Interviewer: The target is a MarR family transcriptional regulator, with this sequence: MPHRFPEFDLQRFLAYRLARAAQHLSEELARRYRDRFGISIPEWRVLAHLAYSGDVSVRDIEIRTGMEKSQVSRAAARLEAAGHVAKQVNECDRRLVSLSLTPGGCDLMAELLPVALAYQAEIEQRLGGALAGFEAGLDRLIGAAEDPADDRGDNRVERREERHDPAA

The starting design is an 88-residue minibinder: MSLREKLERYFPRESAEEVVRAYEALKRAGMEAHAERIERGVREFLEIYRRASEGLRESVRRNWLGYFLWLARPYSRRVEAEERRRRA

The two are predicted to dock like this:
């Protein structure tokens, strides 16, 4: 007989449900960006973070978006090749790479942002009366309430490293 | 209703004025594509705002104001830099 865990309903497991919801929303936005702009979701996340936070390092984007360093680097390289982002190596520490929007990147973001804002309004309408509770739940899961005064968005998302909970 | 009147109706006066100054500077400079982005954004904001349920209208206003200020800021900075050069 196959070795099985006790009956476990994956469809009620919140971490799984959040991952599926995030994937669904990401795919909806990806279709809107790919067909009109040729922009992938990793590229959008880099552009959006730069527009929100200004010039930042690759590591800041990695930490704040939860993207792996290689995903950020590949997206940034594609955006640089397309003329939307510029890279600069820090003169004092060459391991630090800063990114900034070029004028062409700003022009592109000016066209991408309305699409994101319209989509945000659609998500809010779908949630309706559940929106406030959903936002509060996300804040507790992400820890955004602990952000220092310098703000926001994903600026303070910490990747938990866990602690390992022992096998207890 | 003019662009200024629309912005002042929905957004704080100081913020609306910054957006209007950038828009007018763009028009005077002949930068029609950039001015058109602001006009389109205001039309799209109004459409979304009217369709939003009452409890969501504040979020829609806040998000779209951020966009308009983001569009305006390069031109506000350009005007400020020009004035600093004249005074130096």
């Amino acid at each position: 007989m196959p070795h099985r865990f006790p009956e476990f309903d994956l469809q009620r497991f919140l971490a799984y449900r959040l991952a599926r919801a995030a994937q669904h929303l990401s795919e909806e936005l990806a279709r809107r960006y790919r067909d009109r702009f040729g922009i992938s979701i990793p590229e959008w996340r880099v552009l959006a973070h730069l527009a929100y936070s200004g010039d930042v390092s690759v590591r800041d984007i990695e930490i704040r978006t939860g993207m792996e360093k290689s995903q950020v680097s590949r997206a940034a390289a594609r955006l640089e090749a397309a003329g939307h982002v510029a890279k600069q190596v820090n003169e004092c520490d060459r391991r630090l790479v800063s990114l900034s929007l070029t004028p062409g990147g700003c022009d592109l973001m000016a066209e991408l942002l309305p699409v994101a804002l319209a989509y945000q309004a659609e998500i809010e309408q779908r949630l309706g009366g559940a929106l406030a509770g959903f936002e509060a739940g996300l804040d507790r899961l992400i820890g955004a309430a602990e952000d220092p005064a310098d703000d926001r968005g994903d600026n303070r998302v910490e990747r938990r490293e866990e602690r390992h909970d022992p096998a207890a | 209703m003019s662009l200024r009147e629309k912005l002042e109706r929905y957004f704080p006066r100081e913020s609306a004025e910054e957006v209007v100054r950038a828009y007018e500077a763009l028009k005077r400079a002949g930068m029609e594509a950039h001015a058109e982005r602001i006009e389109r954004g205001v039309r799209e904001f109004l459409e979304i705002y009217r369709r939003a349920s009452e409890g969501l209208r504040e979020s829609v206003r806040r998000n779209w104001l951020g966009y308009f200020l983001w569009l305006a800021r390069p031109y506000s900075r350009r005007v400020e830099a020009e004035e600093r050069r004249r005074r130096a």

Where do they meet?

Designer: The site is mostly helical, taking in target A51 and the stretch from around P103 to E135, where nonpolar side chains lie among acidic ones. The binder faces it with helices 3 and 4. All structures and binding outcomes here are computed predictions, not measurements.

Interviewer: Each mutant is made from the running best and compared with it. Binder H34 in helix 3 hydrogen-bonds to target D107. In helix 4, S59 hydrogen-bonds to target E124, which V60 grazes. Evaluate the effect of H34R, S59R and V60I on affinity.

Designer: Predicted affinity increases, and this becomes the running best. R34 forms a salt bridge with target D107, R59 lies against L131 and pairs with E135, and I60 rests on A121. Complementary charge and added nonpolar contact may both help, but the edits come together, so none takes the credit.

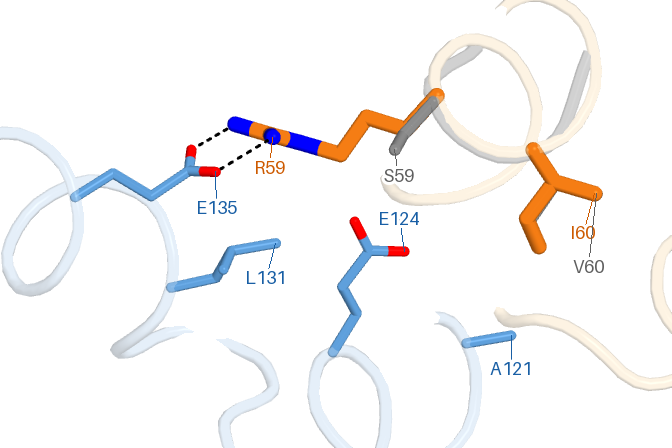
S59R and V60I beside target A121, E124, L131 and E135, with old side chains gray, new ones orange and target residues blue. Dashes in these pictures mark polar contacts in a single prediction; the text follows the consensus of the predictions, so the two can differ.

Interviewer: Binder A33, in helix 3, has no lasting target contact. Does A33E weaken or strengthen the grip?

Designer: It greatly weakens the predicted grip, leaving no reliable binding arrangement. Contacts don't explain this, though a larger, charged side chain might disturb the binder's own fold.

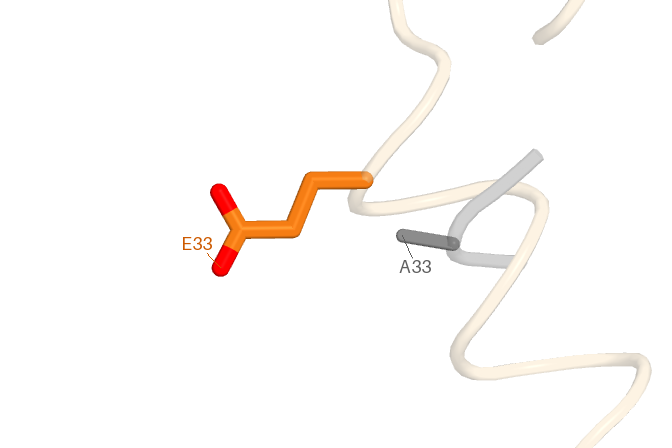
A33E, with no target residue near enough to draw.

Interviewer: Binder I48 rests on target A118, W64 covers target P114 and L117, and R51 has no steady partner there. Gain, loss or no change from I48G, R51L and W64S?

Designer: A large predicted loss, with no dependable placement. Stripping nonpolar bulk from helices 3 and 4 is a plausible cause, and glycine can loosen a helix, but these effects can't be separated.

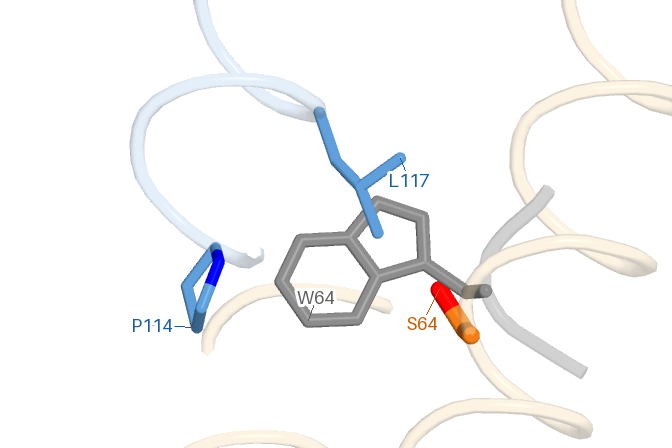
W64S overlaid on the earlier design's pose, beside target P114 and L117.

Interviewer: Binder R21, in helix 2, makes no regular target contact. Evaluate the effect of R21S on affinity.

Designer: Computed affinity decreases sharply. S21 doesn't engage the target either, yet the binder shifts and its R37 loses a hydrogen bond to the backbone of target A110. The effect is presumably indirect.

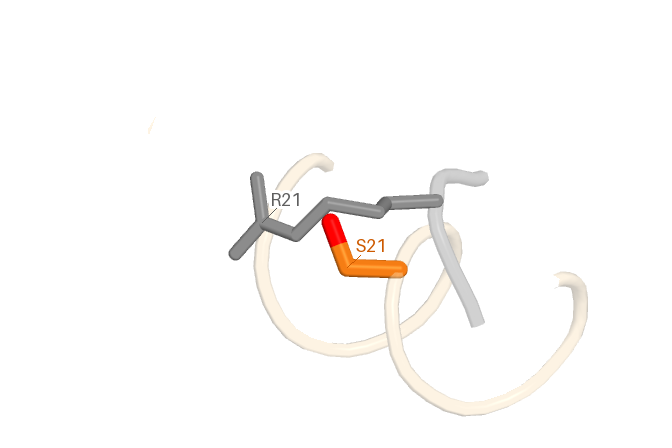
R21S, with no target residue within drawing range.

Interviewer: Binder W70, in helix 4, nestles among target A51, C106, M109, A110 and L113, and hydrogen-bonds to A51's backbone. Does W70F weaken or strengthen the grip?

Designer: It weakens the modelled grip severely. F70 keeps target A51, M109 and L113 but loses the rest, including the hydrogen bond. The binder shifts, and R37's backbone bond goes again. Phenylalanine is smaller and lacks the ring NH, so it probably fits this spot less well.

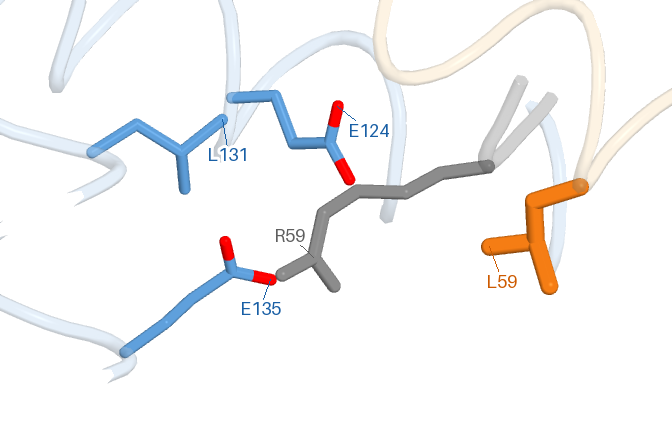
R59L beside target E124, L131 and E135.

Interviewer: That R59L belongs to a separate mutant, which comes before W70F and also carries A25E. Binder A25, in helix 2, has no steady target contact, while R59 meets target L131 and E135. Gain, loss or no change?

Designer: A large predicted loss, and the binder's placement becomes uncertain. Leucine cannot form the salt bridge, and glutamate might unsettle the fold, so either edit could be responsible. Like W70F, this mutant is set aside.

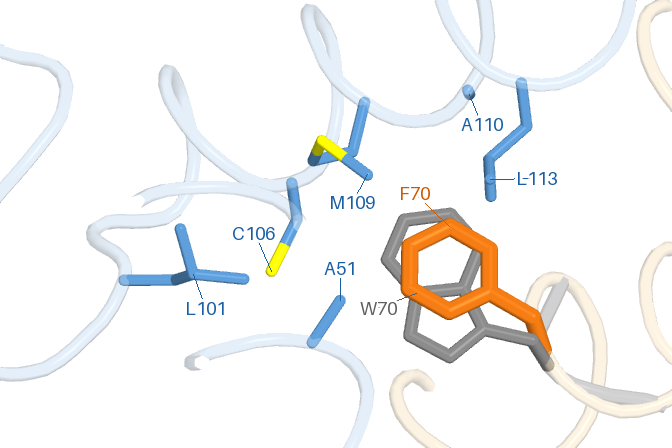
W70F among target A51, C106, M109, A110 and L113.

Interviewer: Binder S15 and V19, both in helix 2, have no sustained target contact. Evaluate the effect of S15D and V19I on affinity.

Designer: Predicted affinity increases, and both edits join the running best. Neither new residue engages the target, so contacts offer no explanation. The pair may support the binder's fold.

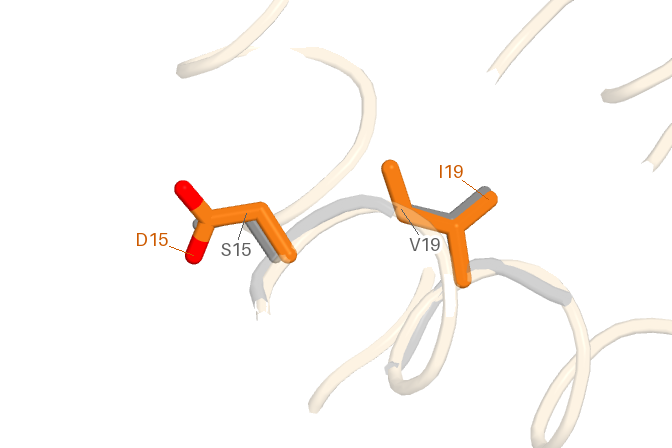
S15D and V19I, with no target residue close enough to show.

Interviewer: Binder Y67, in helix 4, lies against target A110, L113, P114 and L117, and hydrogen-bonds to A110's backbone. Does Y67F weaken or strengthen the grip?

Designer: It weakens the expected grip drastically, and no trustworthy pose emerges. Only a hydroxyl is removed, which suggests that its hydrogen bond helps hold the ring in place.

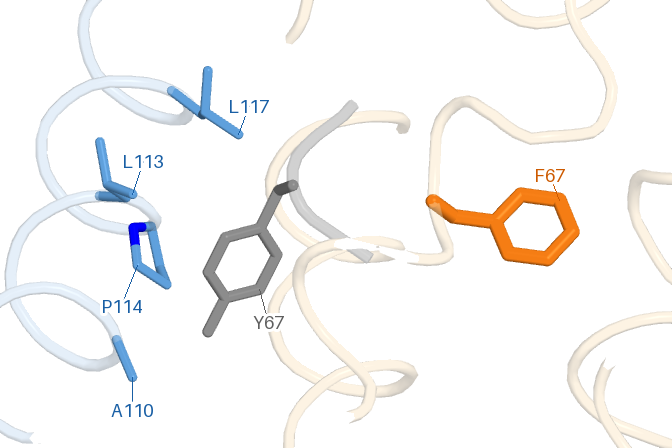
Y67F superimposed on the earlier pose, with target A110, L113, P114 and L117.

Interviewer: Binder N63, also in helix 4, just brushes target L117, Q120 and E124. Gain, loss or no change from N63E?

Designer: A predicted loss. E63 puts a negative charge near target E124, so repulsion is the likely cause.

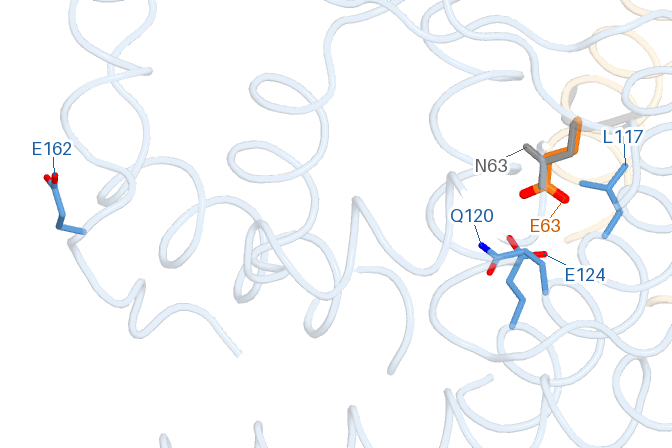
N63E near target L117, Q120, E124 and E162.

Interviewer: Binder S53, in a loop, makes a backbone hydrogen bond to target Q125, and L71 in helix 4 touches target A110. Evaluate the effect of S53Q and L71Y.

Designer: Computed affinity decreases. Q53 keeps the bond and adds packing against target Q125, and Y71 still meets A110, but binder R37 loses its bond to A110's backbone. The bulkier tyrosine may nudge its neighbours, though neither edit is isolated.

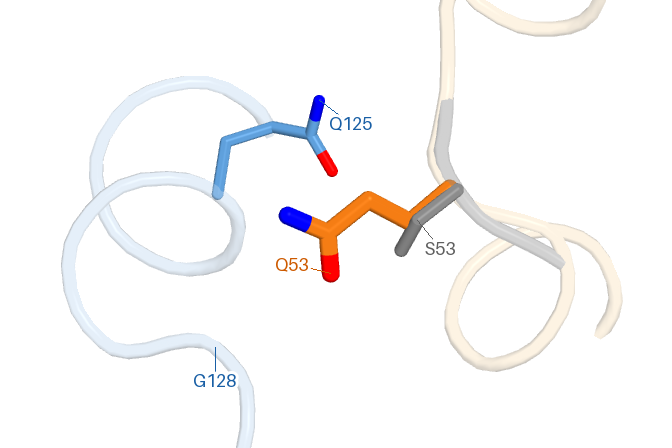
S53Q beside target Q125 and G128.

Interviewer: Binder E44, in helix 3, skims target P114, while Y67 has its backbone bond to target A110 and the surrounding packing. Do E44F and Y67W weaken or strengthen the grip?

Designer: They weaken the predicted grip greatly, with no convincing bound arrangement. The larger rings may crowd each other near target P114, but that is only a guess.

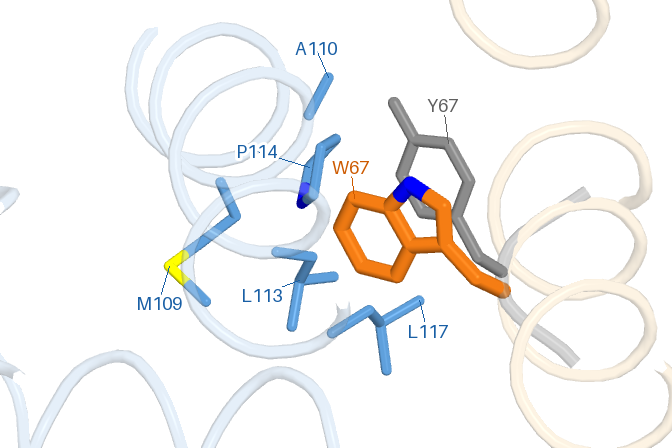
Y67W laid onto the earlier pose, with target M109, A110, L113, P114 and L117.

Interviewer: Binder L56, in helix 4, leans on target E124 and Q125. Gain, loss or no change from L56K?

Designer: A large predicted loss. Yet K56 keeps those partners, reaches target G128 and L131, and hydrogen-bonds to G128's backbone, while binder R37 gains packing on target A110. The contacts don't account for the loss. Partly burying lysine's charge may cost more than they return.

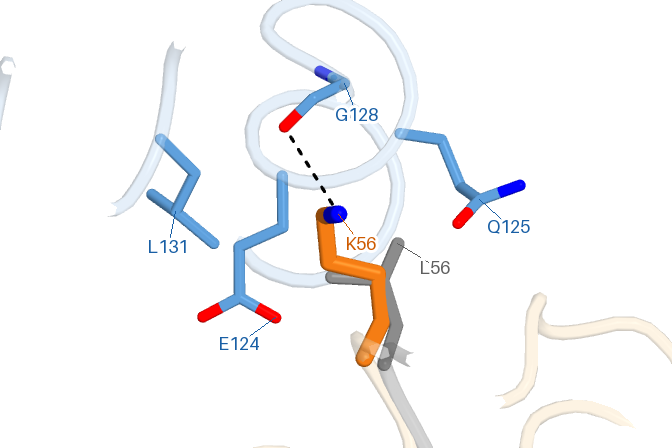
L56K with target E124, Q125, G128 and L131.

Interviewer: Binder R59 meets target L131 and E135, and W70 sits among target A51, C106, M109, A110 and L113. Evaluate the effect of R59Y and W70F.

Designer: Predicted affinity decreases steeply. Y59 keeps target L131 but gives up the E135 salt bridge, and F70 no longer reaches C106. W70F fares badly alone, so this says little about tyrosine at 59.

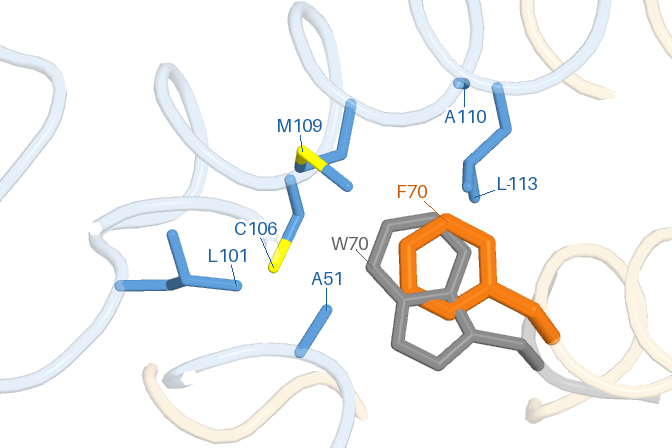
W70F surrounded by target A51, L101, C106, M109, A110 and L113.

Interviewer: Binder P74, in helix 4, has no consistent target contact. Does P74V weaken or strengthen the grip?

Designer: It strengthens the modelled grip and enters the running best. V74 settles against target C106, binder R78 reaches target P103, and R37 gains packing on A110. Valine offers a nonpolar contact and restores the backbone NH that proline lacks, which may steady the helix.

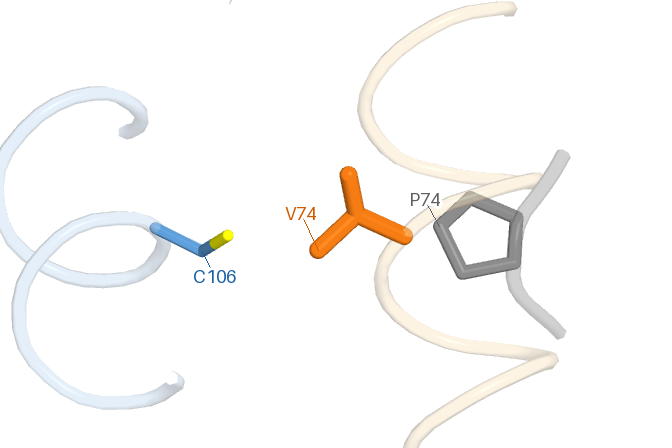
P74V next to target C106.

Interviewer: Binder loop residue A52 grazes target Q125, W64 covers target P114 and L117, and L71 touches target A110. Gain, loss or no change from A52L, W64R and L71R?

Designer: A large predicted loss, without a reliable pose. Charged arginines probably suit this nonpolar surface poorly, though no single edit can be blamed.

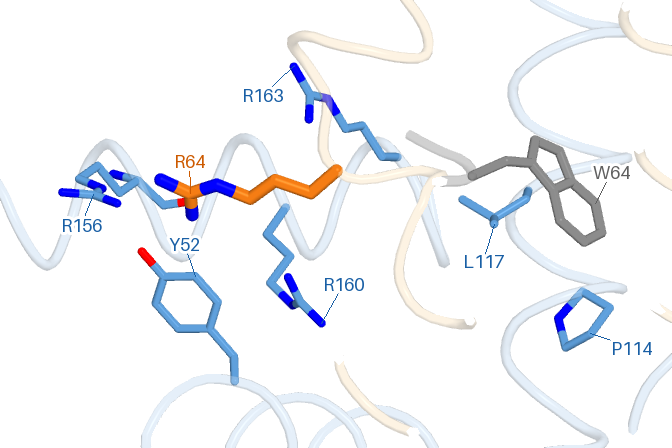
W64R overlaid on the earlier pose, with target Y52, P114, L117, R156, R160 and R163.

Interviewer: Binder R34 forms a salt bridge with target D107. Evaluate the effect of reverting it with R34H.

Designer: No discernible effect on predicted affinity, so the running best keeps R34. H34 hydrogen-bonds to target D107, and binder R78 gains a bond to target P103's backbone. Either polar partner seems adequate, hinting that the earlier gain owes more to S59R, V60I or both.

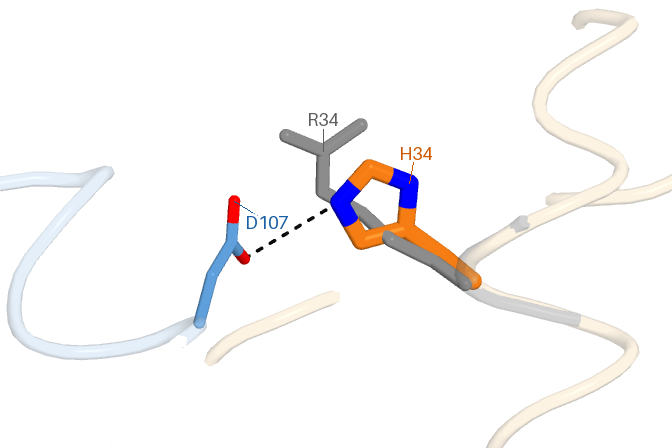
R34H facing target D107.

Interviewer: In helix 3, binder R37 and R40 both pair with target E111, and R37 also touches A110 and bonds to its backbone. Binder N63 brushes target L117 and Q120. Do R37N, R40H and N63E weaken or strengthen the grip?

Designer: They weaken the predicted grip. N37 scarcely reaches the target, H40 loses contact, and E63 again approaches target E124, although binder R59 adds packing there. Losing the salt bridges plausibly hurts, but N63E is unfavorable even alone.

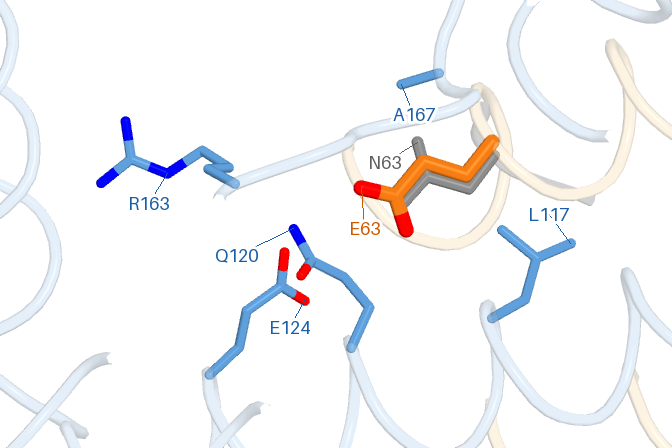
N63E with target L117, Q120, E124 and R163.

Interviewer: Binder R34 pairs with target D107, Y67 holds target A110, L113, P114 and L117, and V74 touches target C106. Gain, loss or no change from R34Y, Y67W and V74Y?

Designer: A predicted loss. Y34 and Y74 hydrogen-bond to target D107, and Y74 keeps C106 and bonds to P103's backbone. W67 retains the backbone bond to target A110, so tryptophan can be accommodated here. However, binder W67 and R37 stop packing against A110, and R78 leaves P103. That lost packing may outweigh the new bonds.

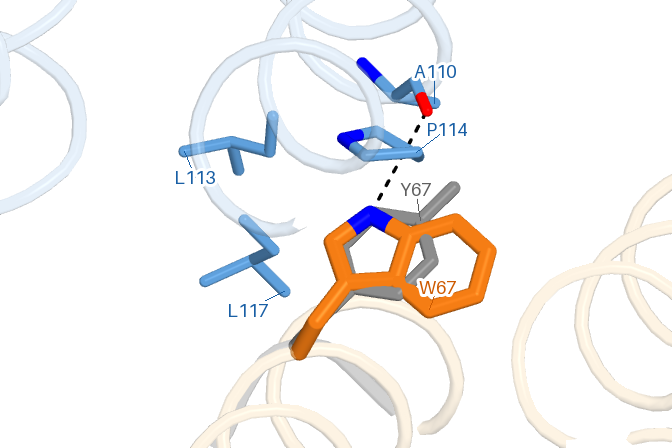
Y67W against target A110, L113, P114 and L117.

Interviewer: Which design is best overall?

Designer: The one carrying S15D, V19I, H34R, S59R, V60I and P74V. It is predicted to bind far better than the start, with a confidently modelled interface, although binder R62 lies near the like-charged target R163. Its sequence is: MSLREKLERYFPREDAEEIVRAYEALKRAGMEARAERIERGVREFLEIYRRASEGLRERIRRNWLGYFLWLARVYSRRVEAEERRRRA

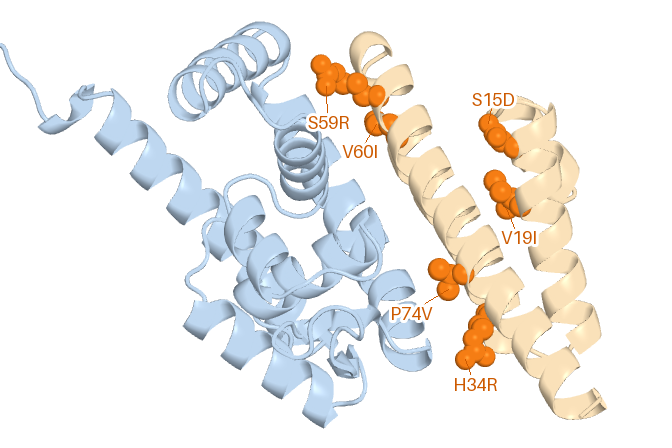
The whole final complex, with the target pale blue, the binder pale orange and side chains that differ from the start as orange spheres.

Interviewer: What does this target want from a binder?

Designer: The predictions favor an aromatic core on binder helix 4: tryptophan at 70 against target A51, C106 and M109, tyrosine at 67 bonding to A110's backbone, and probably tryptophan at 64 over P114 and L117. Around it they favor aliphatic side chains at binder 48, 56, 60, 71 and 74, with single-edit evidence only at 56 and 74. The target's acidic residues appear to suit arginine at binder 37, 40 and 59, and either arginine or histidine at 34.

They disfavor phenylalanine at 67 or 70, glutamate at 63, lysine at 56 and proline at 74. Positions without target contacts also need care, since R21S and A33E each bring a large predicted loss.